Engineer: A binder for this site on Protein MON2 homolog, from Obtectomera, has to cover greasy helical surfaces while accommodating the charged side chains among them.

The target sequence is: MSALSAMLSRVFESSKNLDNVALHHLIDALCKLSNEAMELAYSNREPSLFAVAKLLETGLANMHRIEVMWRPITNHLLEVCQHPHIRMREWGVEAITYLVQAAFQYHHNNPHLVTEVCMNYVI

The starting minibinder, 69 residues long, is: MARRRADRAEVLFLIVRLFELLADDFDGISDADREVFADIAIDFIDNGGLDDDGSEELAEIAERFLSRR

In silico complex, binder last:
Amino acid sequence: MSALSAMLSRVFESSKNLDNVALHHLIDALCKLSNEAMELAYSNREPSLFAVAKLLETGLANMHRIEVMWRPITNHLLEVCQHPHIRMREWGVEAITYLVQAAFQYHHNNPHLVTEVCMNYVI
Amino acid sequence: MARRRADRAEVLFLIVRLFELLADDFDGISDADREVFADIAIDFIDNGGLDDDGSEELAEIAERFLSRR
């Protein structure tokens, strides 16, 4: 793993230490970058995977406060899944799949915390 | 005390934008600037914000990164 990748993992894993307001700002920033990537993909420029990957990592790091982050992250990832560029759709599907699987695993260990969010997406 | 957490939304956006540039193999940035940026990003995460000195340093790095595109 490169030094850059190690640094990125450290920063986004540590997002669990941010207060709720700062976490929302981080998610909003990543969604803005993801929207830019989707607009580039409309013009046949190769889109960056960065923002989608980091939204997933942020969601995975913050399962303990799923109600804070779930809707902003999953609503955006579902939008990515509908993009006409095949690479964007593949990344969106992989990201939302991992995120939902992690939420089910967290629900198994903390059933009352995750139930309403998981039910909304499973049903 | 001059320590502030103002404008955290804008600081976080700059941080993630610069990380996106680095991840996309943008090579117009010196190794020294990459290391300083990494330290600023970690400091933000550890402290929940940047003080005036950190915010100014981030802005200076951002100008160099973005002007070289």
């Amino acid at each position: 793993m490169s030094a850059l990748s190690a640094m990125l993992s450290r920063v986004f894993e540590s997002s669990k230490n941010l207060d709720n307001v700062a976490l929302h700002h981080l998610i909003d920033a990543l969604c803005k970058l993801s929207n830019e990537a989707m607009e580039l993909a409309y013009s046949n420029r190769e889109p960056s995977l960065f923002a989608v990957a980091k939204l997933l990592e942020t969601g995975l790091a913050n399962m303990h406060r799923i109600e804070v982050m779930w809707r902003p992250i999953t609503n955006h990832l579902l939008e990515v899944c509908q993009h006409p560029h095949i690479r964007m759709r593949e990344w969106g599907v992989e990201a939302i799949t991992y995120l939902v699987q992690a939420a089910f695993q967290y629900h198994h260990n903390n059933p009352h915390l995750v139930t309403e969010v998981c039910m909304n997406y499973v049903i | 005390m001059a320590r502030r957490r103002a404008d955290r939304a804008e600081v976080l956006f700059l941080i993630v934008r610069l990380f996106e540039l680095l991840a996309d193999d943008f090579d117009g940035i010196s190794d020294a600037d990459r290391e300083v940026f990494a330290d600023i990003a970690i400091d933000f995460i550890d402290n929940g914000g940047l003080d005036d000195d950190g915010s100014e340093e981030l802005a200076e790095i951002a100008e160099r990164f973005l002007s070289r595109r």

How do they meet?

Analyst: All the structures and outcomes here are computed predictions, with no experiment behind them. The binder's first helix lies along target residues including His25, Ala29, Leu33 and Phe50, with salt bridges to Asp19 and Glu36. Its second helix meets the target between Met7 and Leu18. Each variant is compared with the baseline, the best design so far.

Engineer: Binder Glu20 touches target Leu33 and Phe50, near the like-charged Glu36, and binder Leu22 touches target Leu4. After E20G and L22I, does predicted binding go down?

Analyst: Yes, it goes down. Gly20 hardly reaches the target, Ile22 has no stable contact, and binder Phe13 loses target Leu33. Lost packing is a likely cause, though the pair doesn't separate the swaps.

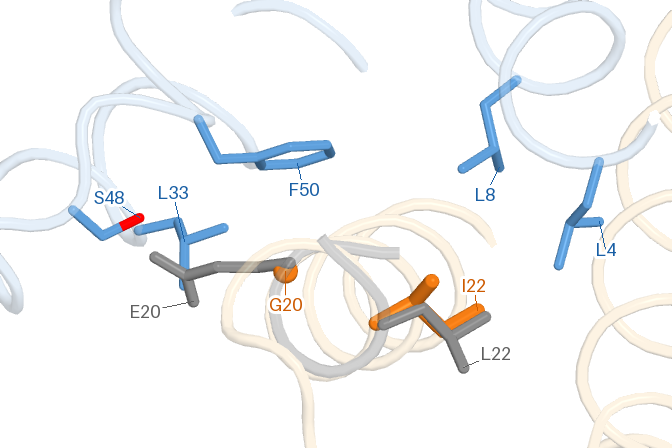
E20G and L22I near target Leu4, Leu33 and Phe50, with old side chains gray, new ones orange and target residues blue. Only one of the repeated predictions is pictured each time, with dashes for its possible hydrogen bonds; only those that persist from model to model count as bonds in the text.

Engineer: Binder Ala9, in the first helix, rests against target His25. Is A9V a neutral swap?

Analyst: No, it's predicted to be very detrimental. The variant has no reliable placement on the target. Perhaps the space beside His25 is too tight for a branched side chain.

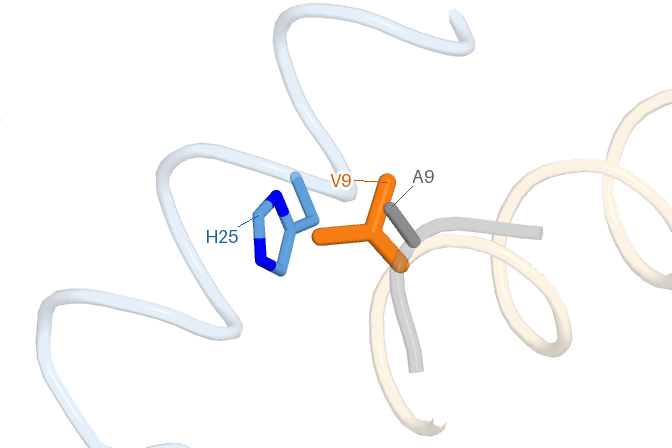
A9V laid onto the earlier design's pose, beside target His25.

Engineer: Is E20G alone an upgrade, removing the side chain that meets target Leu33 and Phe50?

Analyst: No, a large predicted downgrade. Glycine only grazes both, although binder Phe19 gains target Phe12. This baseline may depend on the glutamate's packing or its better helix-forming tendency. The contacts don't explain why the earlier pair suffers less.

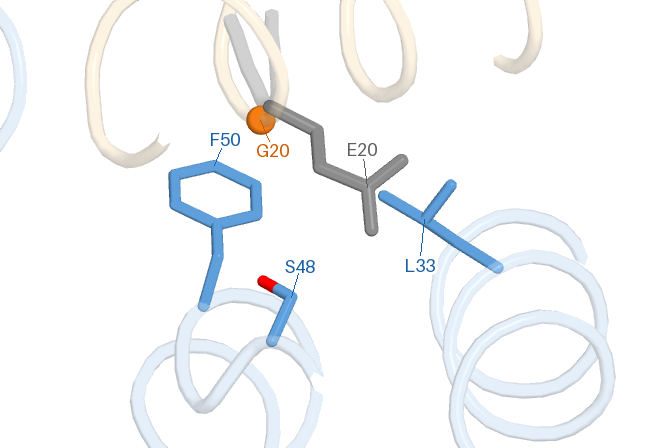
E20G beside target Leu33, Ser48 and Phe50.

Engineer: Binder Arg8 forms a salt bridge with target Asp19. How's binding affected by R8F?

Analyst: Very negatively, in the prediction, and no dependable bound arrangement emerges. A phenyl ring can't pair with a carboxylate, so the swap probably removes an anchor for the first helix.

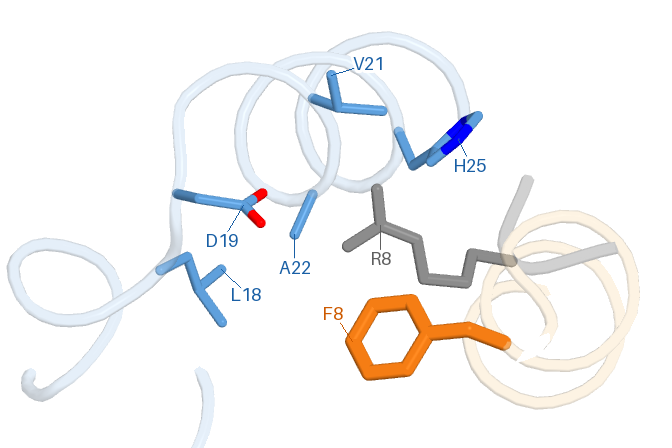
R8F near target Asp19, Ala22 and His25.

Engineer: In the binder's second helix, Ile42 touches target Arg10. Will the target be bound less tightly after I42F?

Analyst: No, it's expected to be bound much more tightly. Phe42 keeps Arg10 and adds target Val11, which binder Ile45 gives up, while binder Phe26 gains target Leu4. The broad ring plausibly covers both the valine and the arginine's hydrocarbon stem. I42F joins the baseline.

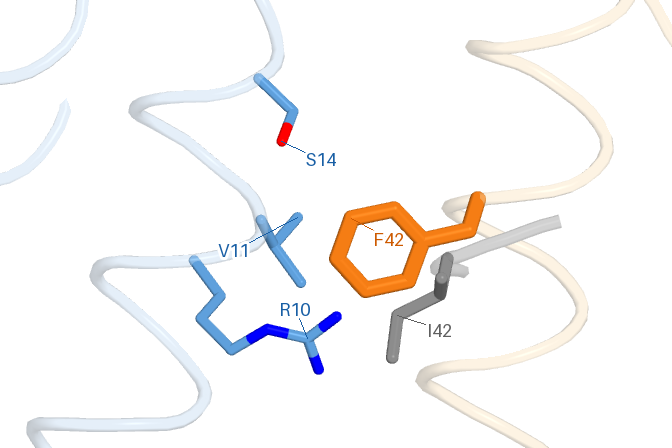
I42F beside target Arg10, Val11 and Ser14.

Engineer: Binder Arg34 just brushes target Met7, and binder Arg64, in the third helix, has no lasting contact. Do R34I and R64K reduce affinity?

Analyst: Yes, predicted affinity decreases. Yet Ile34 reaches target Leu4, and binder Asp24 gains a hydrogen bond to target Ser48, so the contacts don't account for the decline.

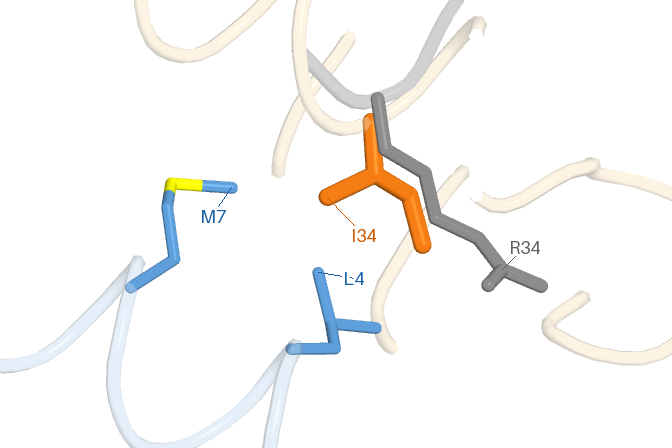
R34I near target Leu4 and Met7.

Engineer: Binder Arg8 still pairs with target Asp19. After R8V, does binding go down?

Analyst: Yes, predicted binding falls sharply. Val8 touches target His25, and contacts with target Ser48 and Val11 return elsewhere, but the salt bridge is gone. With both a large and a small nonpolar replacement faring badly, the charge seems to matter.

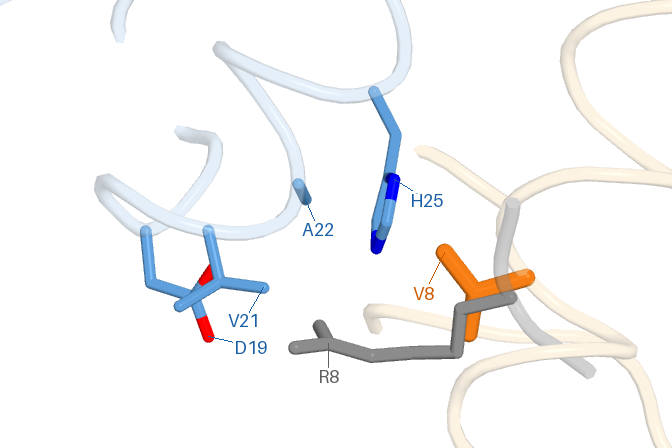
R8V near target Asp19 and His25.

Engineer: Binder Phe13 lies over target Ala29, Lys32 and Leu33. Is F13L neutral for binding?

Analyst: Yes, about neutral as modelled, so it isn't kept. Leu13 holds Ala29 and Lys32 but drops Leu33. Elsewhere, binder Asp24 gains target Ser48 and binder Phe26 loses target Leu4. The ring at position 13 appears dispensable.

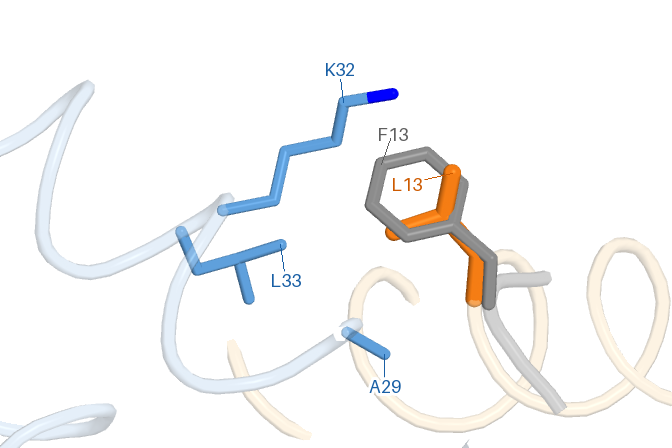
F13L beside target Ala29, Lys32 and Leu33.

Engineer: Binder Ala2 is in a loop with no regular target contact, and binder Ala23 meets target Phe50. Is A2R with A23S an upgrade?

Analyst: No, a predicted downgrade. Arg2 finds no partner and Ser23 still meets Phe50. Binder Ala41 loses target Val11, but nothing clearly ties that to either swap.

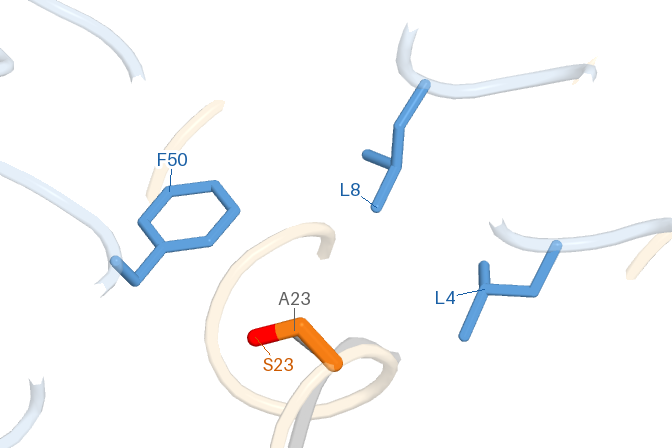
A23S near target Leu4, Leu8 and Phe50.

Engineer: Back at binder Ala9, against target His25, how's binding affected by A9T?

Analyst: Very negatively, as computed, again with no trustworthy placement. Threonine is more polar than valine, but both branch next to the backbone, which suggests crowding or helix strain as the shared problem.

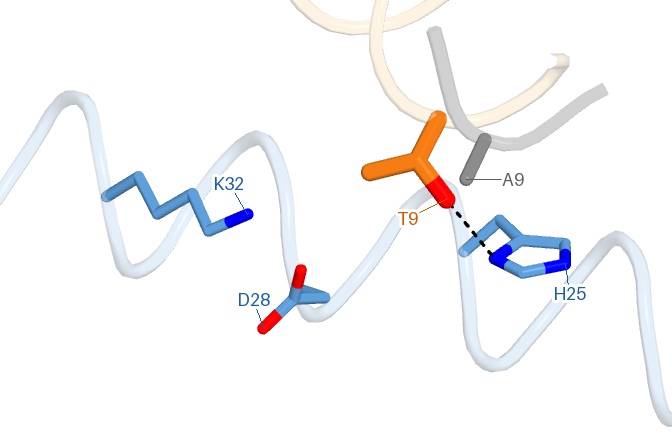
A9T near target His25, Asp28 and Lys32.

Engineer: Binder Phe42 covers target Arg10 and Val11. Will the target be bound less tightly after F42L?

Analyst: Yes, less tightly, by prediction. Leu42 retains Val11 but loses Arg10. Isoleucine and leucine each reach only part of this patch, so phenylalanine's advantage probably lies in spanning it.

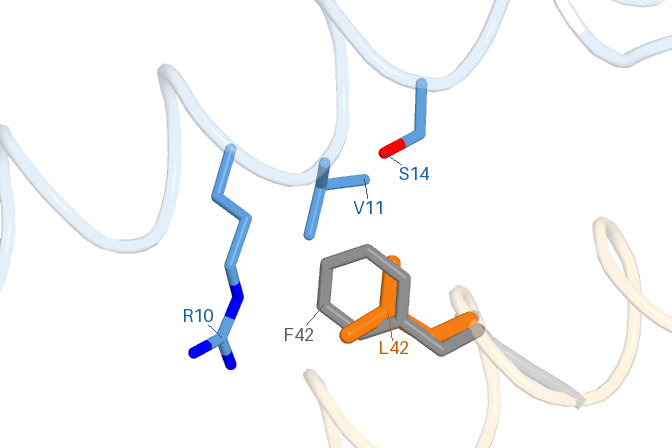
F42L beside target Arg10, Val11 and Ser14.

Engineer: Binder Phe13 touches target Ala29, Lys32 and Leu33, while binder Ala38, in the second helix, now lacks a consistent contact. Do F13E and A38V reduce affinity?

Analyst: No, predicted affinity increases. Glu13 lies along target Lys32 and forms a salt bridge with it, and Val38 fits against target Met7 and Val11. Binder Leu22 and Arg34 gain Met7 as binder Phe19 loses it, and binder Arg17 now sits near the like-charged Lys32. Charge pairing, fuller nonpolar packing or both could be responsible. Both swaps join I42F in the baseline.

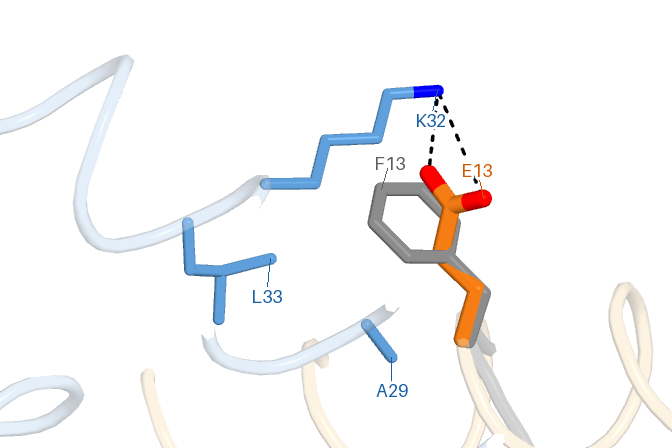
F13E beside target Ala29, Lys32 and Leu33.

Engineer: Binder Leu12 contacts target Ala22, His25 and Leu26, and Phe26, in a binder loop, contacts target Ala3 and Leu4. After L12I and F26Y, does binding go down?

Analyst: No, predicted binding stays about level, and the baseline stands. Ile12 keeps the same neighbours, and Tyr26 keeps Leu4 without Ala3. These conservative swaps seem to preserve enough of the packing.

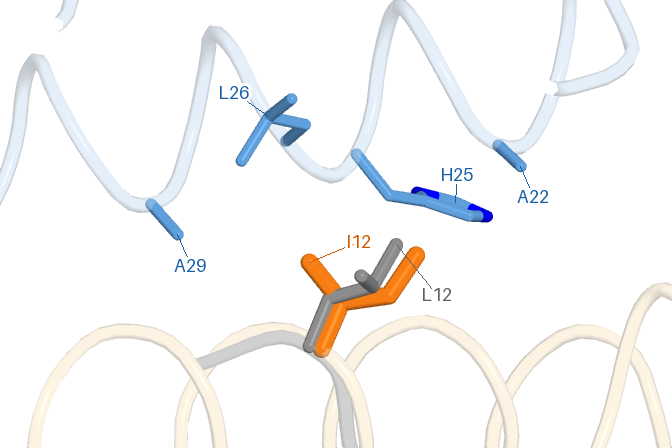
L12I among target Ala22, His25 and Leu26.

Engineer: Binder Phe19 nestles among target Leu8, Val11 and Phe50, and binder Arg34 leans on target Met7. Is F19L with R34I neutral?

Analyst: No, it's predicted to be detrimental. Leu19 touches target Leu8 and Phe12 but loses Val11 and Phe50. Ile34 only skims target Leu4 and Met7, and binder Leu22 loses Met7. Thinner coverage of this greasy patch may be the cost, from either swap or both.

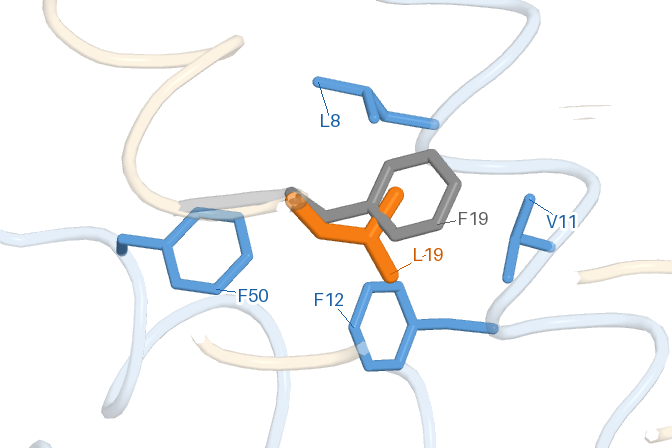
F19L among target Leu8, Val11, Phe12 and Phe50.

Engineer: Binder Glu20 still meets target Leu33 and Phe50. Is E20G an upgrade on this baseline?

Analyst: No, more of a predicted sidegrade, so Glu20 stays. Gly20 makes only faint contact with Phe50, and binder Phe19 gains target Phe12. The same swap badly hurts the starting design, so the swaps adopted since may make the interface less reliant on this position.

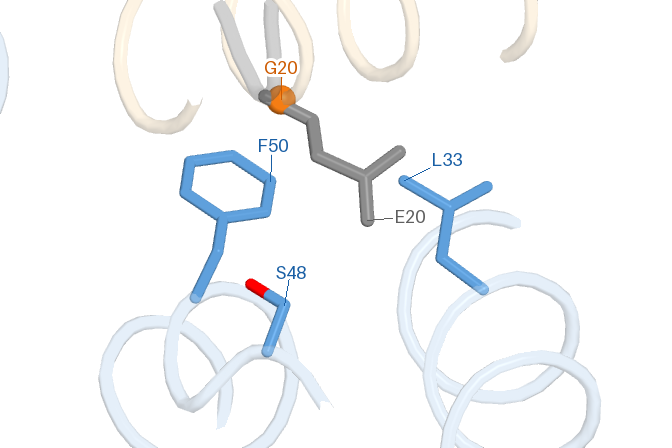
E20G beside target Leu33, Ser48 and Phe50.

Engineer: Binder Ala23 touches target Phe50, and Gly28, in a binder loop, has no settled contact. How's binding affected by A23S with G28R?

Analyst: It isn't, really, in the prediction, and neither is kept. Ser23 holds Phe50 and Arg28 stays unengaged. A hydrogen bond from binder Asp24 to target Ser48 may offset contacts lost at target Ala3 and Leu18.

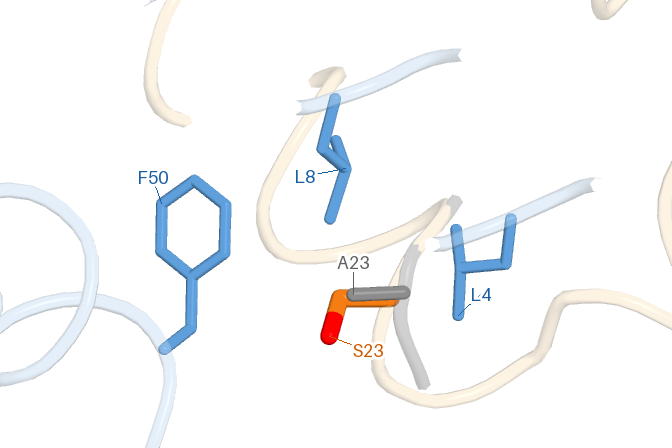
A23S near target Leu4, Leu8 and Phe50.

Engineer: With binder Glu20 against target Leu33 and Phe50, and binder Arg34 against target Met7, will the target be bound less tightly after E20I and R34H?

Analyst: Yes, less tightly, as modelled. Ile20 keeps both neighbours, but His34 leaves Met7 and scarcely reaches target Leu4. Binder Val16, Leu22 and Phe26 also shed contacts. Every variant replacing Arg34 fares worse, which hints that it matters, but each carries a second swap.

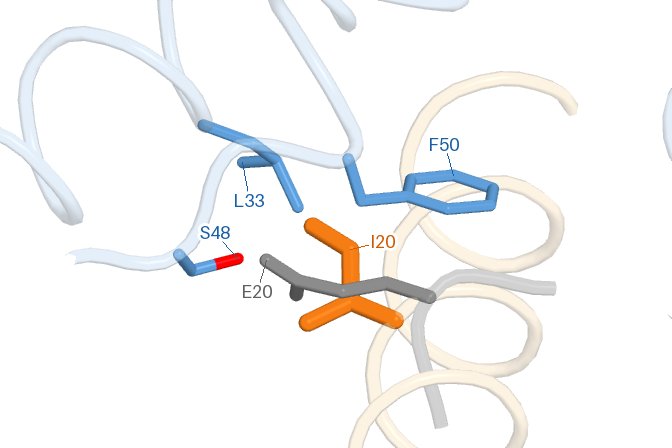
E20I beside target Leu33, Ser48 and Phe50.

Engineer: Does A23S alone, at the alanine facing target Phe50, reduce affinity?

Analyst: No, predicted affinity seems steady, and the baseline is unchanged. Ser23 keeps Phe50, binder Phe19 gains target Phe12, and binder Leu12 loses target Leu26. Serine is apparently small enough to fit. That casts suspicion on A2R in the earlier pair, although the baseline there is different.

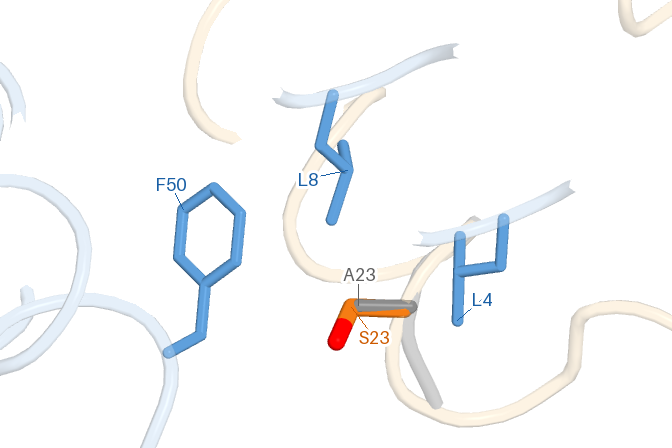
A23S near target Leu4, Leu8 and Phe50.

Engineer: Binder Phe19 contacts target Leu8, Val11 and Phe50, and binder Ala23 shares Phe50. After F19Y and A23Y, does binding go down?

Analyst: Yes, predicted binding drops steeply. Tyr19 keeps those neighbours, adds target Phe12 and hydrogen-bonds to the backbone of Leu8. Tyr23 reaches target Phe50 and Lys54. The second helix gains contacts too, but binder Leu22 loses target Met7, and binder Phe26 loses target Ala3 and Leu4. The extra bulk may shift the binder, or burying a hydroxyl may cost more than its hydrogen bond repays.

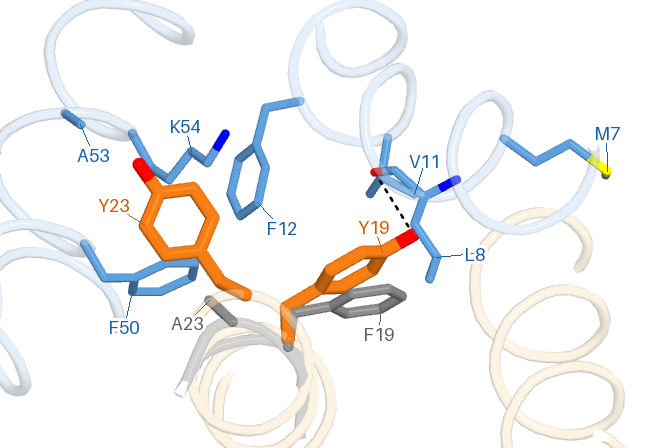
F19Y and A23Y among target Leu8, Val11, Phe12, Phe50 and Lys54.

Engineer: Which design comes out best overall?

Analyst: The one carrying F13E, A38V and I42F. It's predicted to be far better than the start, with a confidently modelled interface.

Its sequence is: MARRRADRAEVLELIVRLFELLADDFDGISDADREVFVDIAFDFIDNGGLDDDGSEELAEIAERFLSRR

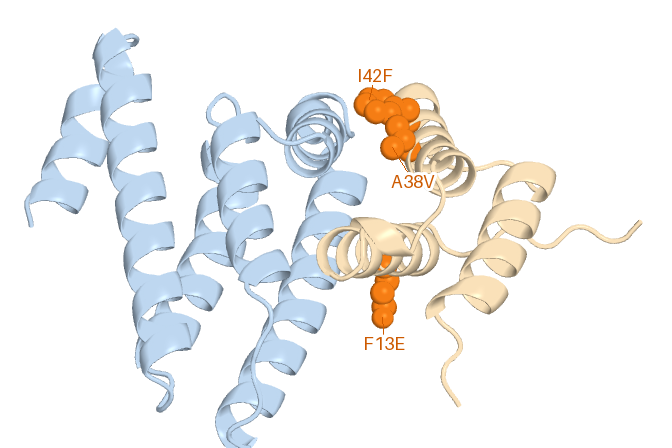
The whole final complex, with the target pale blue, the binder pale orange and the side chains changed by F13E, A38V and I42F as orange spheres.

Engineer: What does this target want from a binder?

Analyst: The predictions favor a nonpolar core bordered by matched charges. On the binder's first helix, Leu12 and Val16 cover the target from Ala22 to Leu33, while binder Phe19 spans target Leu8, Val11 and Phe50. On the second helix, a ring at position 42, across target Arg10 and Val11, gives the clearest gain. Binder Arg8 opposite target Asp19 is the best-supported charge pair. Binder Glu13 facing target Lys32 and binder Val38 against target Met7 and Val11 help together, with their separate shares unknown.

They also favor keeping alanine at binder position 9, a small residue at 23 and, more tentatively, arginine at 34. They disfavor nonpolar replacements at 8, branching near the backbone at 9, and tyrosines at 19 and 23 together, despite the contacts those add. Glycine at 20 is tolerated only in the improved design, so a swap has to be judged in the binder that will carry it.